Interviewer: The target is subunit IIA of a PTS lactose/cellobiose transporter from Gammaproteobacteria: MDISLEDIVTELVVNGGFAKSKSIMAIQCAKKGLFSDADACIKEANEALLKAHQFQTHLLHEEANGNHVSNVSLVIVHGQDHLMNAITSRDLAIEMIDMYKLIHSK

The starting binder is this nanobody: QVQLQESGGGLVQAGGSLRLSCAASGSISNIEYEGWYRQAPGKQREFVAISFGGIDLYAGSVKGRFTISRDNAKNTVYLQMNSLEPEDTAVYYCNVMDGNLMYWGQGTQVTVSA

In silico complex, binder last:
């Protein structure tokens, strides 16, 4: 089945952007000592990243089965950039939350 | 922080028109993406229209009837819905990307009666 532009934008760009937004919000919550809210934001980020990752896995399976996208489009590259940035943002946000927990305990 | 508020939903008879608005407030600088999704009762949220990179995309079921647009001076995204059908009944959600961060509205109900 052909991979559509709207699927790429929805699954990679929109979900990636949302996960990044929630990761940044989690850091801001943790900065204020609102750790329950920070954890909730990370949960939402993780849910969006799961959807993006499942779509990325689908793309890899299609390529591995010889069903190449006829051309690597800039939209696919842009969507992958959003996904990778969001994963990094979420991972760093988790570390920053831990740092703020230590700061607030001292 | 950007907040989105949808408006313009309501009850309309089949064949009628509605214009949905999605007003963005807060610290917004440049909208790079806007979109509309909808969710009918008991169904998953589905794509309706997006505008991204100078390209407008529409779900096949709404193409030719719906038009996405934006007023940058008001930081407002619109969905003009013409020739409405009962199957268009759903909660409509807007989303907007500013600075690589994606924001969602809380939704507005559209009900199309036969």
């Amino acid at each position: 089945m052909d991979i559509s532009l709207e699927d790429i934008v929805t699954e990679l760009v929109v979900n990636g952007g949302f996960a990044k937004s929630k990761s940044i919000m989690a850091i801001q919550c943790a900065k204020k000592g609102l750790f329950s809210d920070a954890d909730a934001c990370i949960k939402e980020a993780n849910e969006a990243l799961l959807k993006a990752h499942q779509f990325q896995t689908h793309l890899l399976h299609e390529e591995a089965n010889g069903n190449h996208v006829s051309n690597v489009s800039l939209v696919i590259v842009h969507g992958q950039d959003h996904l990778m940035n969001a994963i990094t943002s979420r991972d760093l946000a988790i570390e920053m939350i831990d740092m703020y927990k230590l700061i607030h305990s001292k | 922080q950007v907040q989105l508020q949808e408006s313009g939903g309501g009850l309309v008879q089949a064949g009628g028109s509605l214009r949905l608005s999605c007003a963005a407030s807060g610290s917004i600088s440049n909208i790079e993406y806007e979109g509309w999704y909808r969710q009918a009762p008991g169904k998953q949220r589905e794509f309706v229209a997006i505008s991204f990179g100078g390209i407008d995309l529409y779900a096949g079921s709404v193409k030719g009837r719906f038009t996405i647009s934006r007023d940058n001076a008001k930081n407002t995204v619109y969905l003009q819905m013409n020739s409405l059908e009962p199957e268009d009944t759903a909660v409509y959600y807007c989303n907007v990307m500013d600075g690589n961060l994606m924001y969602w509205g809380q939704g507005t109900q559209v009900t199309v009666s036969a």

Where is the site?

Designer: It lies on the target's helices, from L5 to Q28 and at L74, V75, H78 and H82, mixing hydrophobic and polar side chains. Numbering runs sequentially along each chain, with no antibody scheme. Every structure and outcome here is a model's prediction, untested by experiment.

Interviewer: How does Y33W/L101F in the nanobody affect binding strength?

Designer: Predicted strength increases, making this mutant the running best. The starting design has no reliable placement, but now W33 in CDR1 rests on target V13, V14, G17 and H82, while F101 in CDR3 covers target I24, M25 and Q28. Larger aromatics plausibly suit these mostly nonpolar patches, though neither mutation is isolated.

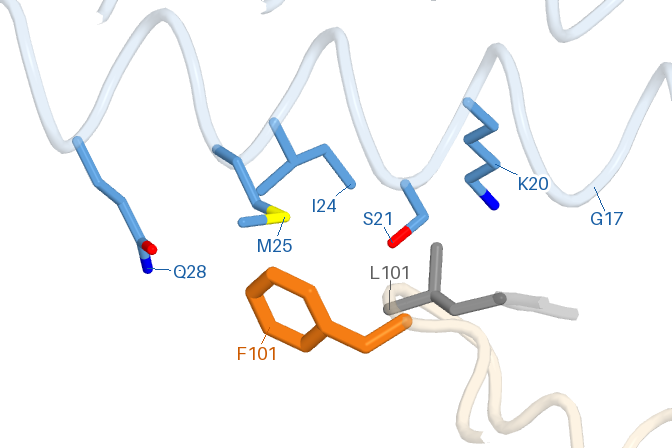
L101F is shown near target I24, M25 and Q28, with the old side chain gray, the new one orange and target residues blue. Throughout, dashed lines are the polar contacts of just the one model drawn; the text follows the consensus of the predictions, so the two can differ.

Interviewer: If I add L57Y/M102Q, does binding go down?

Designer: Yes, it is predicted to drop. In the running best, L57 in CDR2 touches target L5 and V75, and M102 in CDR3 lies against target V14 and F18, with a backbone hydrogen bond to S21. Both replacements are more polar, but the mutant has no dependable pose to explain the loss.

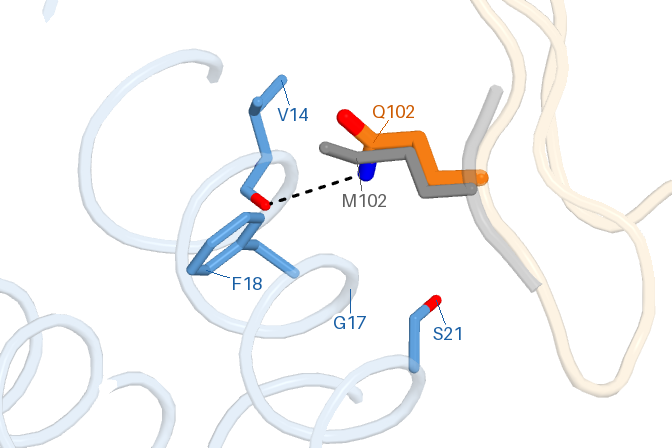
M102Q is shown with target V14, G17, F18 and S21.

Interviewer: Is W33K/A59S a favourable change?

Designer: No, it is modelled as strongly unfavourable, with no settled pose. Lysine puts a flexible, charged chain where tryptophan covers target V13 and V14, and serine adds a hydroxyl where A59 in CDR2 meets target E6. Losing the aromatic cover is one likely cause.

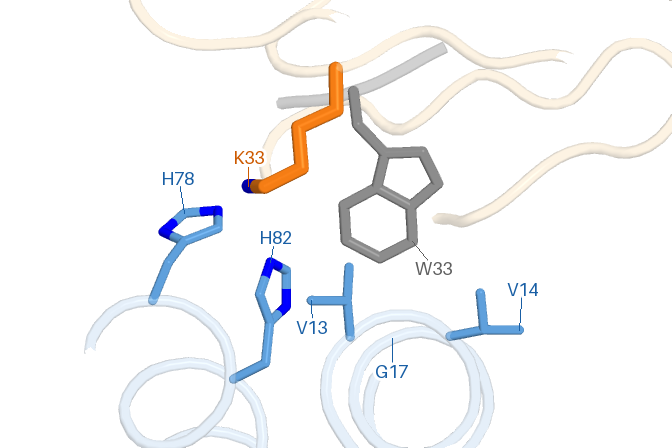
W33K is shown among target V13, V14, G17 and H82.

Interviewer: What's the verdict on L57Y/M97Q/G99D/M102Q?

Designer: Favourable: computed binding improves, and all four carry forward. Y57 keeps the contacts with target L5 and V75. In CDR3, Q97 retains target G17 but loses K20, while D99 preserves the backbone bond to that lysine. Q102 keeps target F18 and S21, adds G17 and hydrogen-bonds to the V14 backbone. Elsewhere, F101 gains target S21, W33 loses target G17 and H82, and framework F47 loses target L5.

Since L57Y/M102Q alone fares worse, M97Q, G99D or both apparently tip the balance, perhaps through a negative charge near target K20.

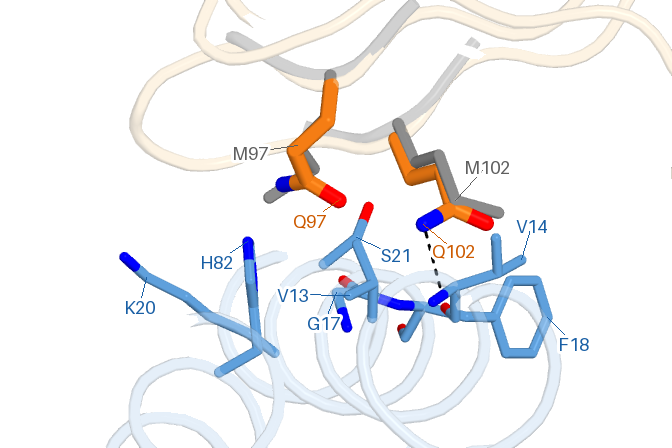
M102Q and M97Q are shown with target V14, G17, F18, K20 and S21.

Interviewer: What does F101I/Q102F do to binding strength?

Designer: Predicted strength decreases sharply, and the placement becomes uncertain. Isoleucine lacks the ring that spans target S21, I24, M25 and Q28, and phenylalanine cannot reproduce glutamine's hydrogen bond to the target's V14 backbone. Either loss could matter.

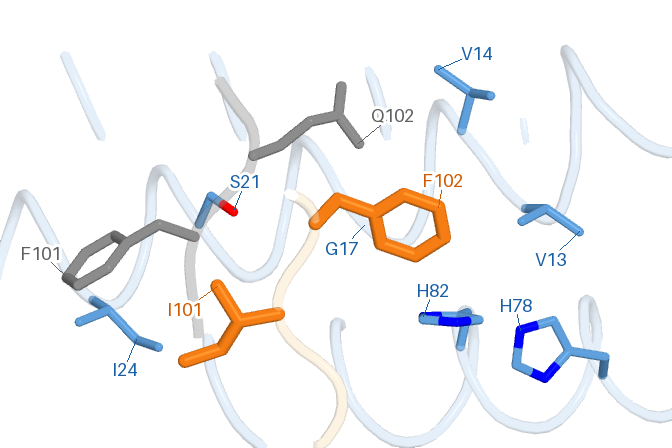
Q102F and F101I appear beside target V14, G17, S21 and I24.

Interviewer: With Y58D/N95T, does binding go down?

Designer: No, it goes up in the model, and both mutations stay. Position 58 in CDR2 only grazes target L5 before and after, and position 95 in CDR3 gives up a marginal contact with target V14. Binder E32 gains a hydrogen bond to target H82. The benefit may be indirect, as the mutated residues' own contacts don't explain it.

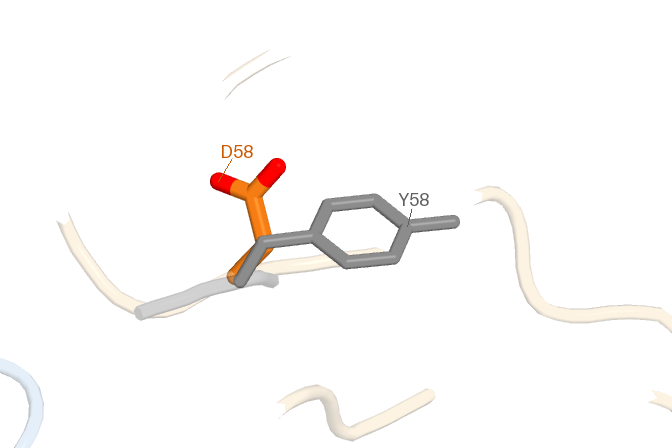
Y58D is shown with no target residue close enough to draw.

Interviewer: Could you say whether I50L/F52Q is favourable?

Designer: It is predicted to be unfavourable. In CDR2, I50 sits against target V9, whereas leucine merely brushes V14. F52 covers target V13 and H78, whereas glutamine hydrogen-bonds to H78 but leaves V13. Framework Y37 also loses its packing against target T10. The new bond seems not to repay the lost nonpolar contact.

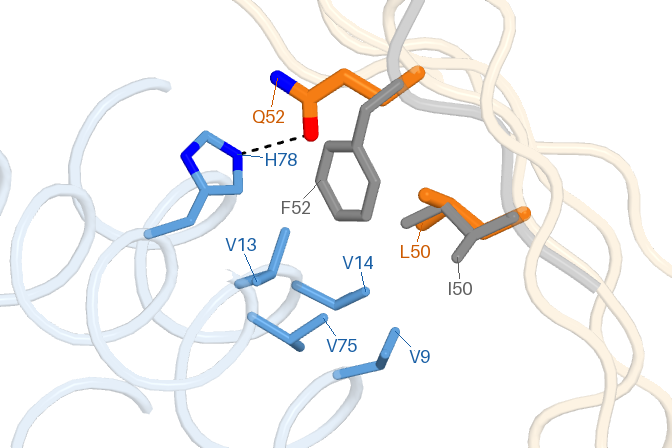
F52Q and I50L are shown with target V9, V13, V14 and H78.

Interviewer: What's the verdict on F101W/Q102E?

Designer: Unfavourable, with much weaker binding expected. W101 still covers target I24, M25 and Q28 and also touches S21. E102 bonds to the target backbone at F18 instead of V14, and binder Q97 loses target G17. Glutamate lacks the amide's hydrogen-bond donor and may be costly to bury, though tryptophan's bulk could contribute too.

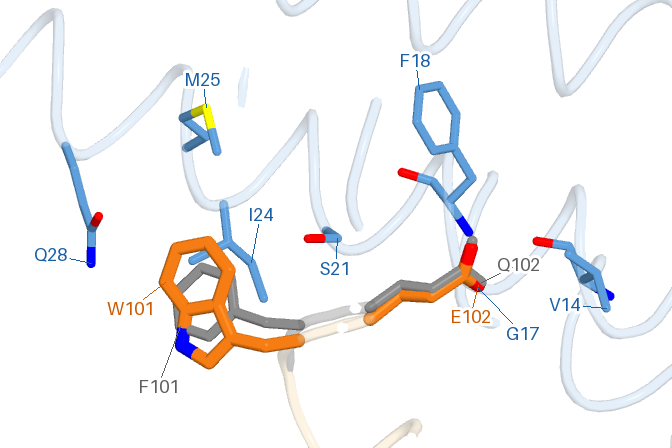
Q102E and F101W appear with target V14, F18, I24, M25 and Q28.

Interviewer: Identify the impact of I50D/N100I.

Designer: Computed binding strength falls steeply, and no clear pose emerges. Aspartate brings charge to a hydrophobic contact with target V9, which is probably costly. N100 in CDR3 lies against target I24, where isoleucine looks reasonable, but its effect cannot be separated.

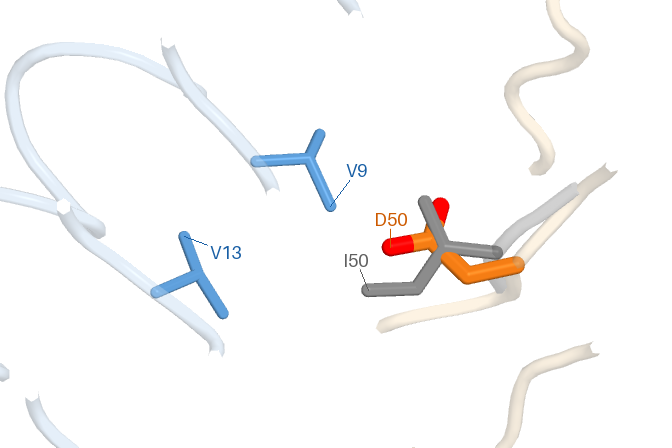
I50D, laid onto the earlier design's pose, is shown with target V9 and V13.

Interviewer: If I introduce E32K/F52V/A59M/F101L, does binding drop?

Designer: Yes, a large drop is predicted. In CDR1, K32 loses glutamate's hydrogen bond to target H82. V52 keeps target H78 but not V13, M59 only skims target E6, and L101 reaches target S21 and I24 but not M25 or Q28. Binder Y37 also leaves target T10. The contacts thin across the site, so the cost may be shared.

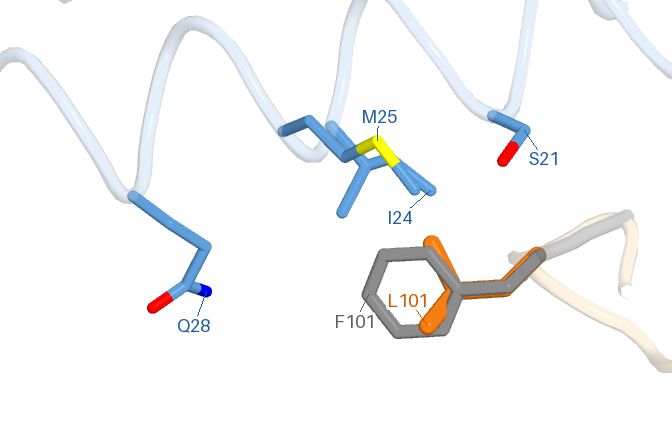
F101L is shown against target S21, I24, M25 and Q28.

Interviewer: Is F52L/Y57L/F101L/Q102M favourable for binding?

Designer: No, the prediction is unfavourable. L52 and L57 keep their predecessors' partners, but L101 again misses target M25 and Q28, and M102 lacks the bond to target V14. Binder E32 trades target H82 for a salt bridge with K20, while binder Q97 and N100 gain contacts and Y37 and D99 lose them. Keeping these positions hydrophobic is apparently not enough.

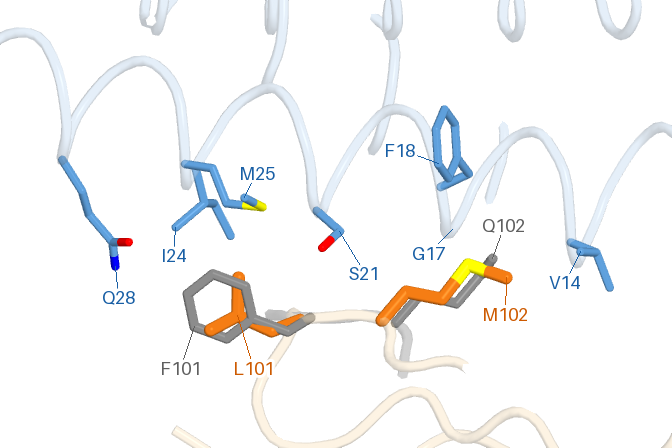
Q102M and F101L are shown near target V14, F18, S21 and I24.

Interviewer: And the verdict on A59R/Q97S?

Designer: Unfavourable, with far weaker modelled binding. R59 touches target E6 as alanine does, without the salt bridge their charges might suggest. The shorter S97 loses target G17. Binder E32 gains a hydrogen bond to target H78, while Y37 slips off target T10. These modest shifts don't fully explain so large a loss.

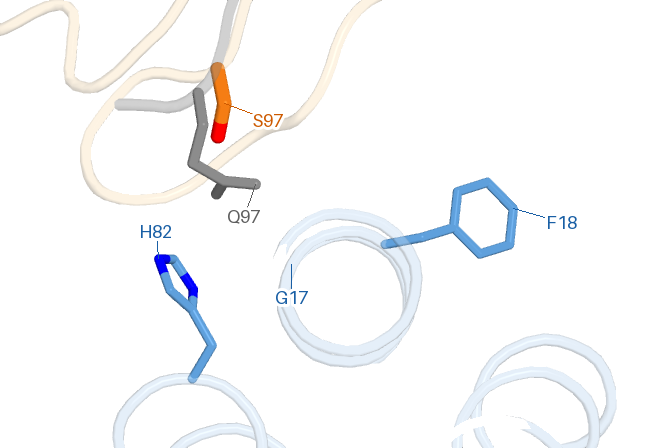
Q97S appears with target G17, F18 and H82.

Interviewer: How does Y57S/F101L affect binding strength?

Designer: Predicted strength decreases greatly, leaving no trustworthy pose. Serine is probably too short to bridge target L5 and V75 as tyrosine does, and leucine at 101 covers less of the target helix in other mutants. Both ends of the interface may loosen together.

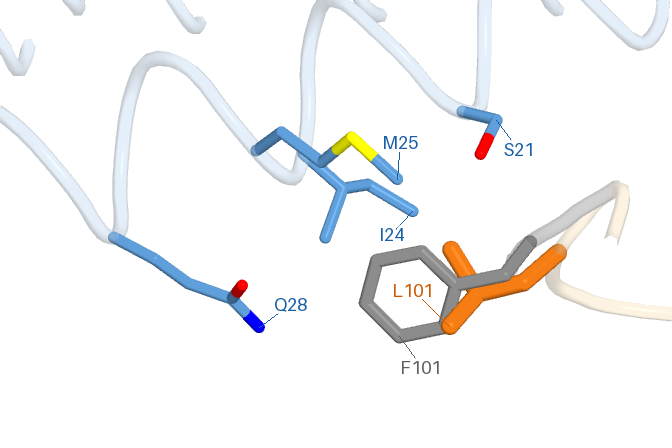
F101L appears beside target S21, I24, M25 and Q28.

Interviewer: So if I introduce I55E, does binding go down?

Designer: No, it is predicted to rise, and this becomes the running best. I55 in CDR2 has no lasting target contact, whereas glutamate leans on target L74 and hydrogen-bonds to H78. Binder W33 also regains target H82, and F47 regains target L5. This single mutation earns the credit, probably because its carbon stem suits leucine while its carboxylate suits histidine.

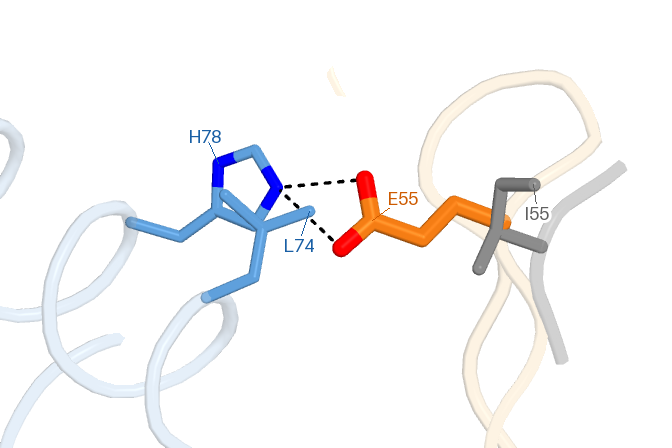
I55E is shown with target L74 and H78.

Interviewer: Would I50T/F52A/Y57S/F101M be favourable?

Designer: No, it is computed to be highly unfavourable, with the placement unresolved. The CDR2 mutations shrink or add polarity to side chains covering target L5, V9, V13, V75 and H78, and methionine replaces the flat ring over target I24 and M25. Lost hydrophobic packing is the likely explanation.

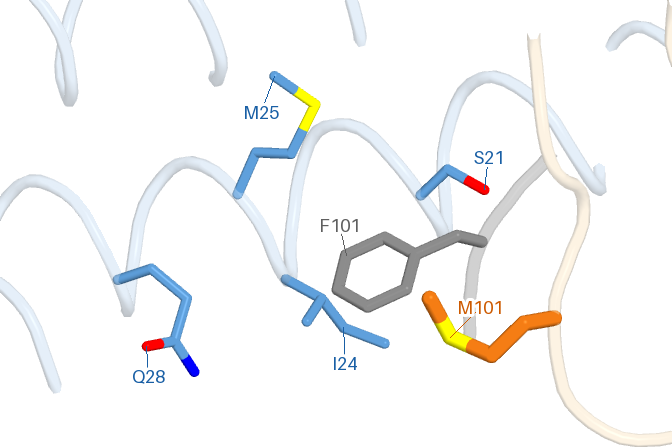
F101M is shown with target S21, I24, M25 and Q28.

Interviewer: What's the verdict on W33Y/D58N?

Designer: Unfavourable: expected binding is much weaker, and the pose is uncertain. W33 covers target V13 and V14 and hydrogen-bonds to H82, a combination tyrosine may be unable to match. D58 hardly meets target L5, which points toward position 33, although removing the charge could matter too.

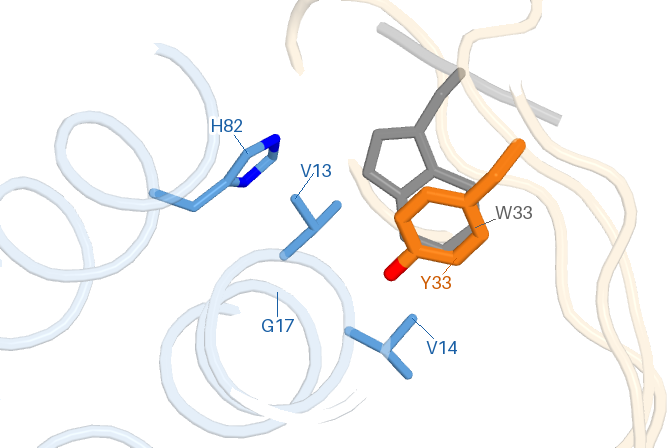
W33Y appears among target V13, V14, G17 and H82.

Interviewer: What is the impact of W33F/I50V/F52I/F101S?

Designer: Predicted binding strength decreases heavily, with no convincing pose. F33 cannot hydrogen-bond to target H82, V50 and I52 offer less surface to target V9, V13 and H78, and S101 removes the ring over target I24 and M25. The individual costs cannot be separated.

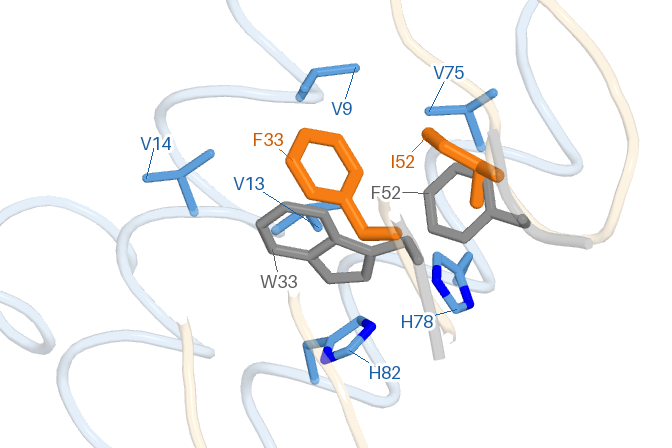
W33F and F52I are shown with target V9, V13, V14, H78 and H82.

Interviewer: Which design is best overall?

Designer: The one carrying Y33W/I55E/L57Y/Y58D/N95T/M97Q/G99D/L101F/M102Q. It is predicted to bind far better than the start, with a confidently modelled interface.

Its sequence is: QVQLQESGGGLVQAGGSLRLSCAASGSISNIEWEGWYRQAPGKQREFVAISFGGEDYDAGSVKGRFTISRDNAKNTVYLQMNSLEPEDTAVYYCTVQDDNFQYWGQGTQVTVSA

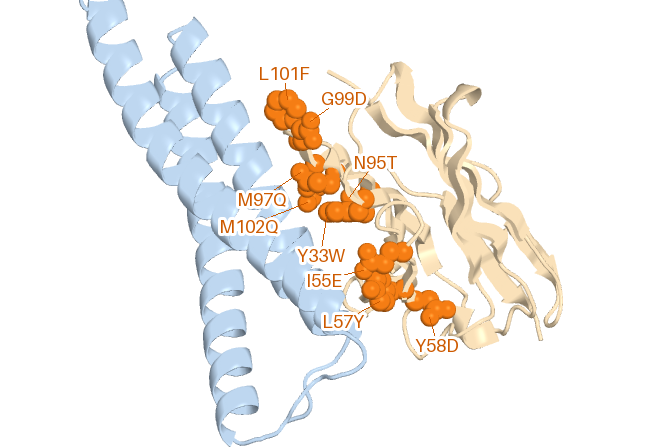
The final complex shows the target in pale blue and the binder in pale orange, with side chains that differ from the start as orange spheres.

Interviewer: What does this target want from a binder?

Designer: The predictions favour broad hydrophobic cover along its helices: binder W33 on target V13 and V14, F101 on target I24, M25 and Q28, I50 on target V9, F52 on target V13 and H78, and Y57 on target L5 and V75. Framework F47 adds packing at target L5, E6 and V9, with a small A59 also meeting E6.

They also favour well-placed hydrogen bonds. Binder E32 and E55 pair with target H82 and H78 respectively, Y37 with target T10, and the neutral amide of Q102 with the target's V14 backbone, while D99 makes a backbone bond to target K20.

They argue against shrinking the aromatics, putting charge at binder positions 33, 50 or 102, or enlarging position 59. Those warnings come from mutants with several changes, so they are less certain than the isolated predicted gain from glutamate at 55.